Substitutions in a minibinder against a DUF2147 domain-containing protein

The target was a DUF2147 domain-containing protein from Hyphomicrobiales.

Target sequence: MTTTLSMGAGRTGLAALAALLILGAGPASADPAGQWTTPKARVKISDCGGGLCATVIALNEPNDADGQPKVDRNNPDKAKQNRPIIGLSILTGMKPSGDQWLGRIYNPEDGRTYKAYVTEQGGALKVQGCALGGLVCKTQVWKRG

Starting binder sequence: DFRKEFAKFVVRLRKKGKSLEQIMEQARIFVEKRAEETGDPEEARAMRRALEQFLEDIPEEEPYFGEYTEEDVDKLQ

Here is the predicted structure of the unmutated complex.
């Protein structure tokens, strides 16, 4: 029989206190920093001096049809059209705003930049890019890892 | 739908050379007319919320705003 008793207990508290050794809750995961899988890529979110940024670290399809690394060929600035897509910061300037993060997201497929709204939902990120004052939007879900 | 129709209206005004201020004023008229016509209070509220967001956000988009066409709006889905 374990009696344990109650030791300490009387005094309770301490032990209770101590009993709280079984801390169930992990840290909140509201911070978007870290690695994420997008529909077409893996990205890393980190501090880049003006807020958080997401940088492409891998692509599901890293090469074009000629076997060359994909480049930013749809960029409206011709001087940027030969830069590799791997290494680009496609999400920039993310700053907290209420229960979400606001920033800008660049889409290499159409060469356009959108206002980004990033929200954590169930351990994933809902990444919404909007244009024309919010009249048109696209949404992606990014999974951690 | 309403958002796509609104977006095309805005793009057409820009193509006609309207200033940002003129577009914002015409957007108020465009939205209020439809909000009054719908007969559904929730739809009207959603339309006015879209207008409020547009008016708040569009000045930041001025550098990129003129790059959109009606075809682009149809593709942004």
């Amino acid at each position: 029989m374990t009696t344990t008793l109650s030791m300490g207990a009387g005094r309770t508290g301490l032990a209770a206190l101590a009993a709280l050794l079984i801390l169930g809750a992990g840290p909140a995961s509201a911070d978007p920093a870290g690695q994420w899988t997008t529909p077409k890529a893996r990205v890393k979110i980190s501090d880049c001096g003006g807020g958080l940024c997401a940088t492409v670290i891998a692509l599901n399809e890293p090469n074009d049809a000629d076997g060359q690394p994909k480049v930013d060929r749809n960029n409206p600035d011709k001087a940027k059209q030969n830069r590799p897509i791997i290494g680009l910061s496609i999400l920039t300037g993310m700053k907290p705003s209420g229960d979400q993060w606001l920033g800008r997201i660049y889409n290499p497929e159409d060469g356009r930049t959108y206002k980004a709204y990033v929200t954590e939902q169930g351990g994933a990120l809902k990444v919404q890019g909007c244009a024309l004052g919010g009249l048109v939007c696209k949404t992606q879900v990014w999974k951690r890892g | 739908d309403f958002r796509k129709e609104f977006a095309k209206f805005v793009v057409r005004l820009r193509k006609k050379g309207k200033s940002l201020e003129q577009i914002m004023e015409q957007a108020r008229i465009f939205v209020e007319k439809r909000a009054e016509e719908t007969g559904d209070p929730e739809e009207a509220r959603a339309m006015r919320r879209a207008l409020e967001q547009f008016l708040e956000d569009i000045p930041e988009e001025e550098p990129y705003f003129g790059e959109y066409t009606e075809e682009d709006v149809d593709k942004l889905q």

All structures and binding outcomes described here were computed predictions, not measurements.

Applied to the starting binder, Q53K+L76F was predicted to benefit binding. In helix 3, K53 kept the hydrogen bond that glutamine had made to target Y117. Near the binder's C-terminus, L76 had rested on target Y114 and V136, and the larger phenylalanine also reached C137 and K138. That wider coverage plausibly helped, although the substitutions were not separated. This design became the template, the best so far and the basis for further substitutions.

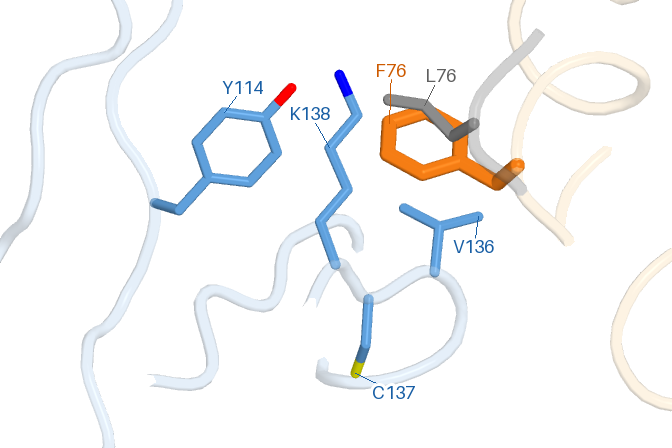
L76F beside target Y114, V136, C137 and K138, with the old side chain gray, the new one orange and target residues blue. The close-ups each come from a single predicted structure, whose polar contacts are dashed; a bond that most other predictions lack is treated as absent in the text.

As a result of F6L+A7T+Y64K, predicted affinity fell sharply. In the template, F6 and A7 of helix 1 lay against target L135, while the loop residue Y64 hydrogen-bonded to target R104 and rested on T113. The variant could not be placed with confidence, so its contacts offered no explanation. The template was kept.

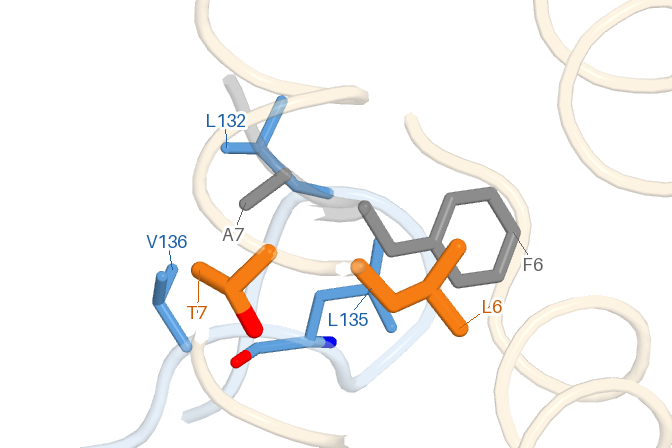
A7T and F6L near target L132, L135 and V136, with the variant laid onto the earlier design's pose.

With the template as the baseline, F6L+E67D+V73I raised predicted affinity. L6 still met target L135, and binder R3 now joined it. In the binder's loop, D67 kept the backbone hydrogen bond to target R112 and added a salt bridge to it. In helix 4, valine had only grazed target L132 and V136, whereas the larger I73 packed against V136. Any of these could have contributed, and F6L alone now seemed an unlikely cause of the previous loss. All three were carried forward.

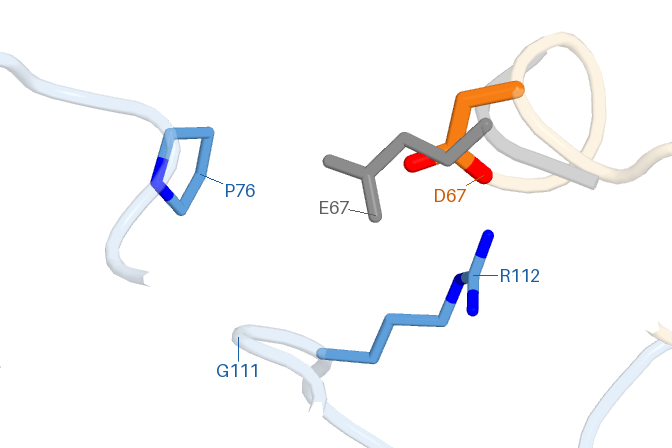
E67D with target P76, G111 and R112.

Predicted affinity following Y64E turned out about the same. In this template the tyrosine only brushed target T113, and glutamate made no lasting contact, so there was apparently little to lose. The template retained Y64.

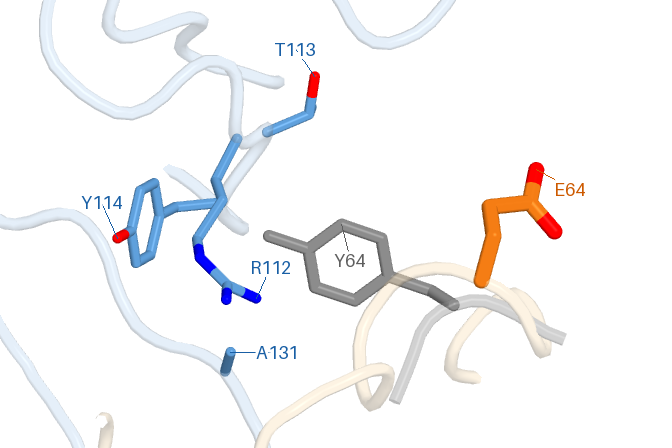
Y64E with target R112, T113, Y114 and A131.

The predicted consequence of E61I was weaker binding. From helix 3, E61 had hydrogen-bonded to the backbone of target loop residues L132 and G133. Isoleucine still leaned on L132, but its hydrocarbon side chain could not form those bonds, a likely reason for the decline. Binder I58 also lost contact with L132, while K53 gained one with G133. E61 stayed.

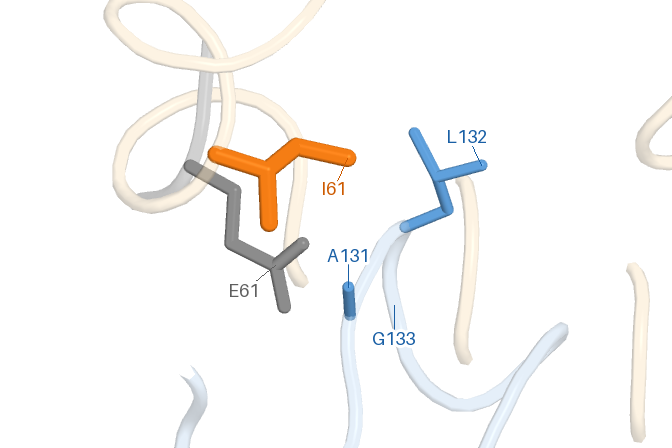
E61I with target A131, L132 and G133.

Applied to the template, A7V+I58N+D67L was predicted to be highly detrimental, and was dropped. It enlarged the small residue against target L135, replaced a hydrophobic partner of L132 with a polar amide, and removed the charge paired with R112. Each was a plausible liability, but no reliable pose emerged to distinguish them.

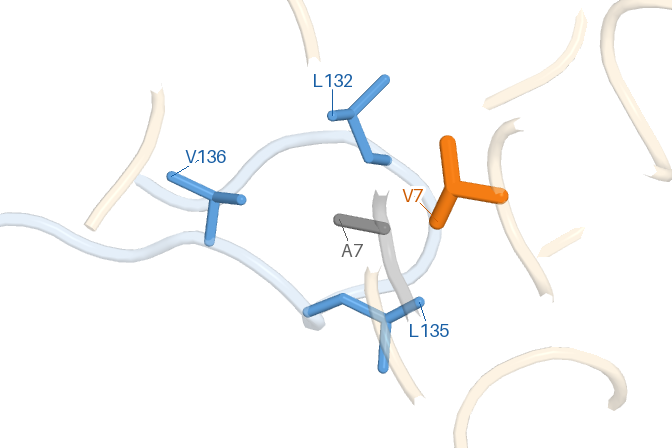
A7V with target L132, L135 and V136.

As a result of K53N, predicted affinity roughly held. The shorter asparagine gave up the hydrogen bond to target Y117 and only skimmed G133. That bond therefore appeared dispensable, which indirectly pointed to L76F as the more useful part of the first trial. The template kept K53.

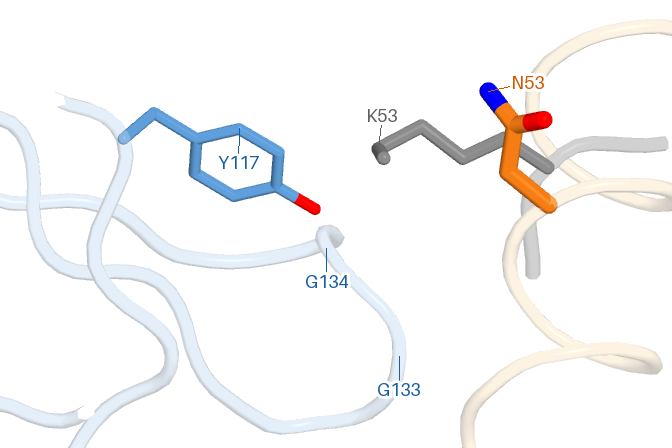
K53N with target Y117, G133 and G134.

Relative to the template, Y64H left predicted affinity near baseline. Histidine settled against target T113 more fully than tyrosine had, without a clear benefit. Taken with Y64E, this suggested a tolerant position, and the substitution was not adopted.

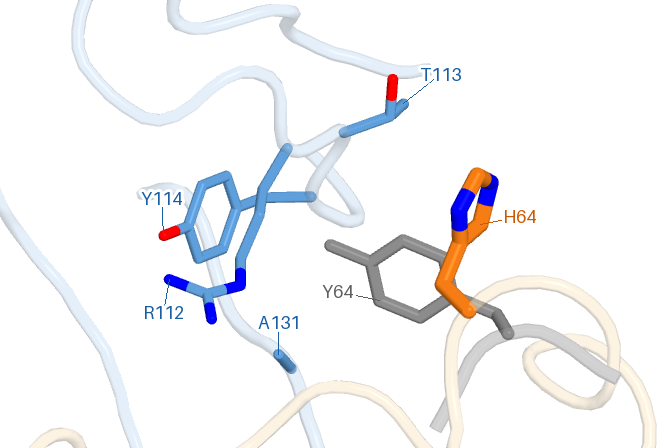
Y64H with target R112, T113, Y114 and A131.

Predicted affinity following F54K+Y64K+Y68F turned out far lower, with no dependable pose. F54 in helix 3 had covered target L132 and L135, the loop residue Y68 had lain against R112, A131 and L132, and Y64 had been marginal. A charged lysine facing two leucines was a natural suspect, but Y64K had now appeared in both this and an earlier large loss, and neither it nor the removal of Y68's hydroxyl could be excluded. The template stood.

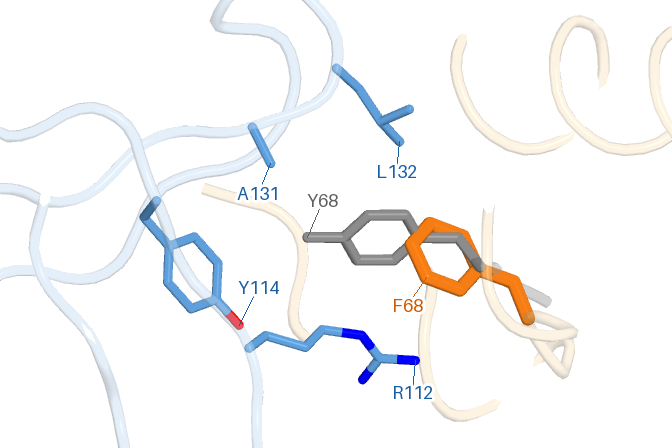
Y68F near target R112, Y114, A131 and L132, with the variant laid onto the earlier design's pose.

The predicted consequence of F76I+Q77F was much weaker binding. Of the target residues under F76, isoleucine reached only V136, leaving Y114, C137 and K138. The terminal Q77 had scarcely met C137, and F77 merely grazed L135 and V136, so a ring one position along apparently could not compensate. Binder E61 and I73 also lost their packing on L132 and V136 respectively, although R3 gained a hydrogen bond to the target backbone at G134. Neither substitution was kept.

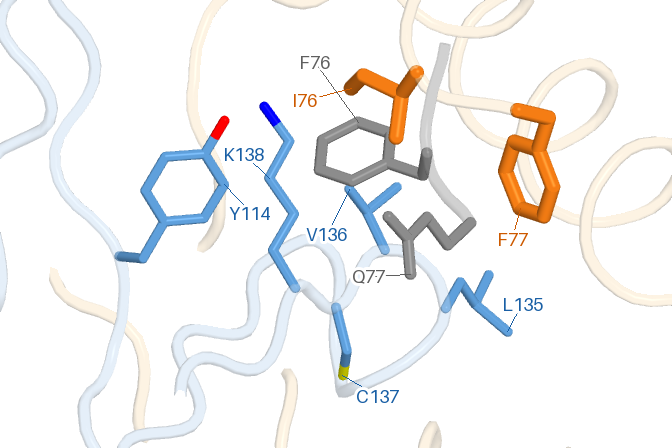
F76I and Q77F with target Y114, L135, V136, C137 and K138.

In the template, L6K+D67V was predicted to be strongly detrimental. Lysine left target L135 and made only glancing contact with L132 and V136, while valine lost both the salt bridge and the backbone hydrogen bond to R112. The binder shifted, and helix 3 lost contacts with target Y117, G133 and L132. Adding charge at a hydrophobic site or removing it beside an arginine could each have caused this. The pair was discarded.

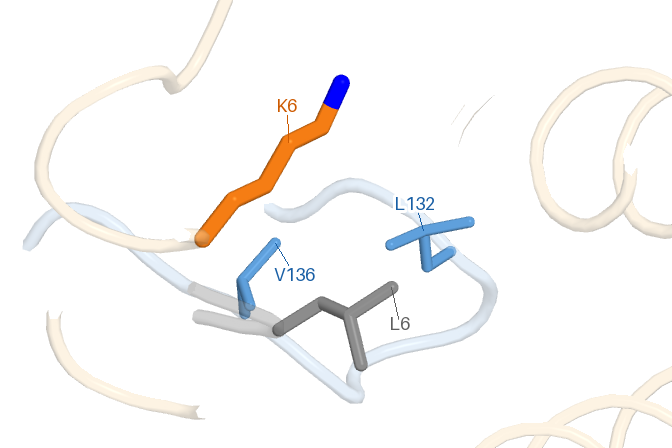
L6K near target L132 and V136, with the old binder laid onto the new pose.

As a result of L6F+D72M+I73L, predicted affinity decreased. The restored F6 touched target L135, but binder R3 no longer did. In helix 4, neutral methionine lay against target R112 in place of D72's salt bridge, and L73 only brushed L132 and V136, whereas isoleucine had packed against V136. The lost charge pair and looser fit were both credible causes. The template was unchanged.

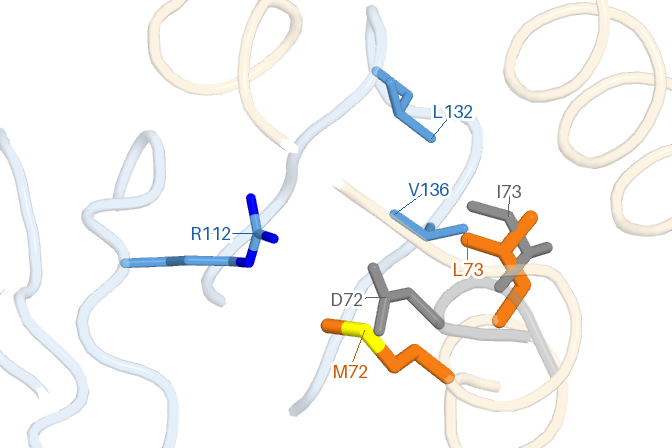
I73L and D72M with target R112, L132 and V136.

Against the template, K53W+Y68D greatly lowered predicted affinity and yielded no trustworthy pose. Aspartate might have complemented target R112, but lacked the ring that Y68 had laid across R112, A131 and L132. Position 53 had tolerated losing its bond to target Y117, though a bulky tryptophan could have done separate harm. Both substitutions were set aside.

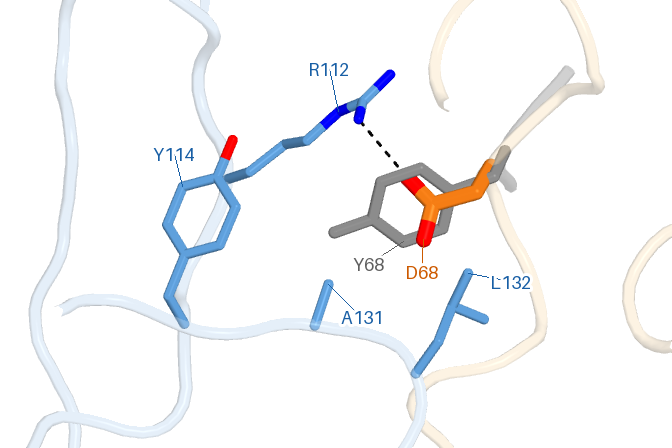
Y68D with target R112, Y114, A131 and L132.

Predicted affinity following E61Q+Y68L turned out lower. Glutamine preserved the hydrogen bonds to the target backbone at L132 and G133 but no longer packed on L132. L68 kept R112 and L132 and lost A131. Binder F65 moved from target L132 to T113, R3 left L135, and Q77 gained contact with K138. Thinner coverage of A131 and L132 may have been responsible, so preserving the hydrogen bonds did not appear sufficient. The template stayed.

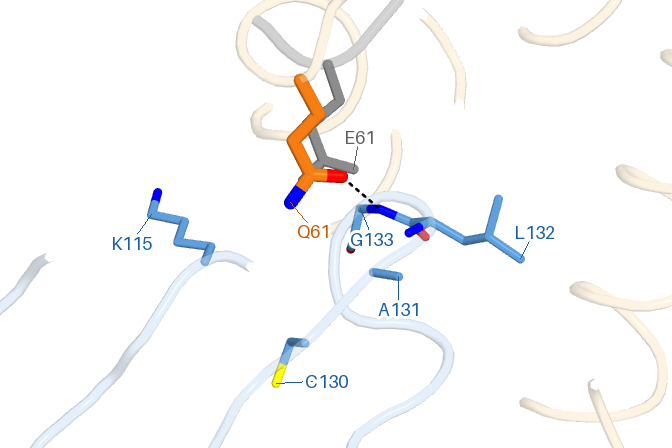
E61Q with target K115, C130, A131, L132 and G133.

The predicted consequence of F54Q was severely weakened binding, with no confident placement on the target. Here a single substitution isolated the position. A polar amide was presumably a poor replacement for the ring covering target L132 and L135, consistent with the earlier variant containing F54K. F54 was retained.

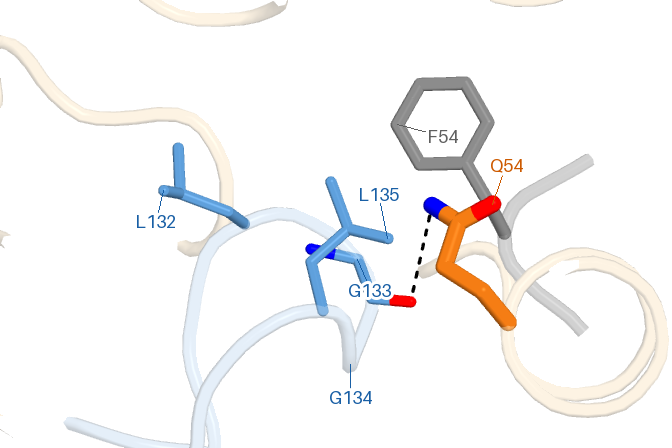
F54Q with target L132, G133, G134 and L135.

Applied alone, F76K was predicted to be very damaging to binding. Lysine abandoned target Y114, V136 and C137 and barely reached the like-charged K138, while binder I73 lost its hold on V136. Since the variant with isoleucine had also fared badly, the site probably needed a broad ring as well as hydrophobicity. F76 remained.

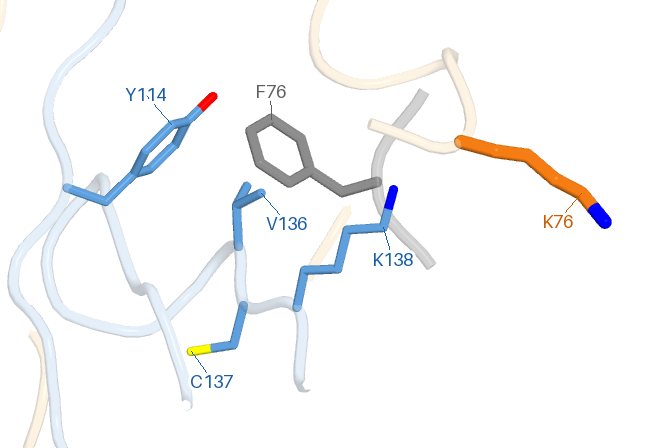
F76K with target Y114, V136, C137 and K138.

As a result of F65L, predicted affinity increased. The smaller leucine in the binder's loop still packed against target L132, and E60 in helix 3 gained a salt bridge to target R104. Reduced bulk may have let the neighborhood settle differently, although the contacts at position 65 did not themselves explain the gain. The substitution was kept.

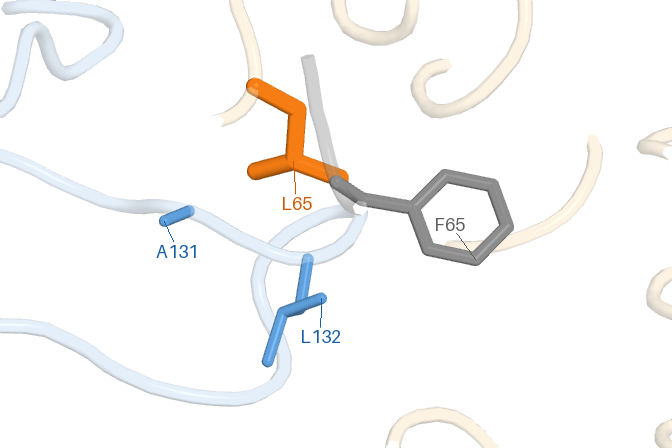
F65L with target A131 and L132.

This design was the best overall. It carried F6L+Q53K+F65L+E67D+V73I+L76F, had a confidently modelled interface, and was predicted to bind far better than the starting binder.

Final binder sequence: DFRKELAKFVVRLRKKGKSLEQIMEQARIFVEKRAEETGDPEEARAMRRALEKFLEDIPEEEPYLGDYTEEDIDKFQ

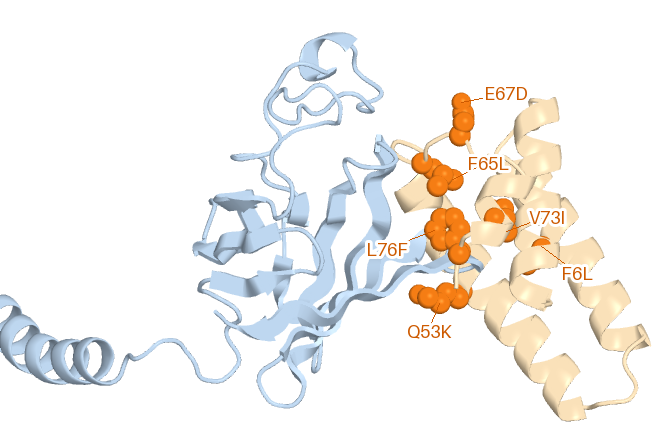
The final complex, with the target pale blue, the binder pale orange and side chains that differ from the start as orange spheres.

The predictions favored hydrophobic coverage of target L132, L135 and V136, bordered by polar contacts. The clearest preferences were for phenylalanine at binder position 54, across L132 and L135, and at position 76, across Y114, V136, C137 and K138. Leucine outperformed phenylalanine at 65, and glutamate at 61, which bonded to the target backbone at L132 and G133, outperformed isoleucine. Support for binder L6 and A7 on L135, I58 and Y68 on L132, and I73 on V136 came only from combined substitutions.

The favored design also set acidic residues against the target's basic ones: binder D57 with K115, E60 with R104, and D72 with R112. D67 held R112 through a backbone hydrogen bond, though its salt bridge was absent from the final model. Positions 53 and 64 tolerated the single substitutions tried. The predictions argued against polar or charged replacements in the hydrophobic cluster, giving up the ring at 54 or 76, and removing the hydrogen bonding at 61, and less firmly against losing the ring at 68 or the acids beside target R112.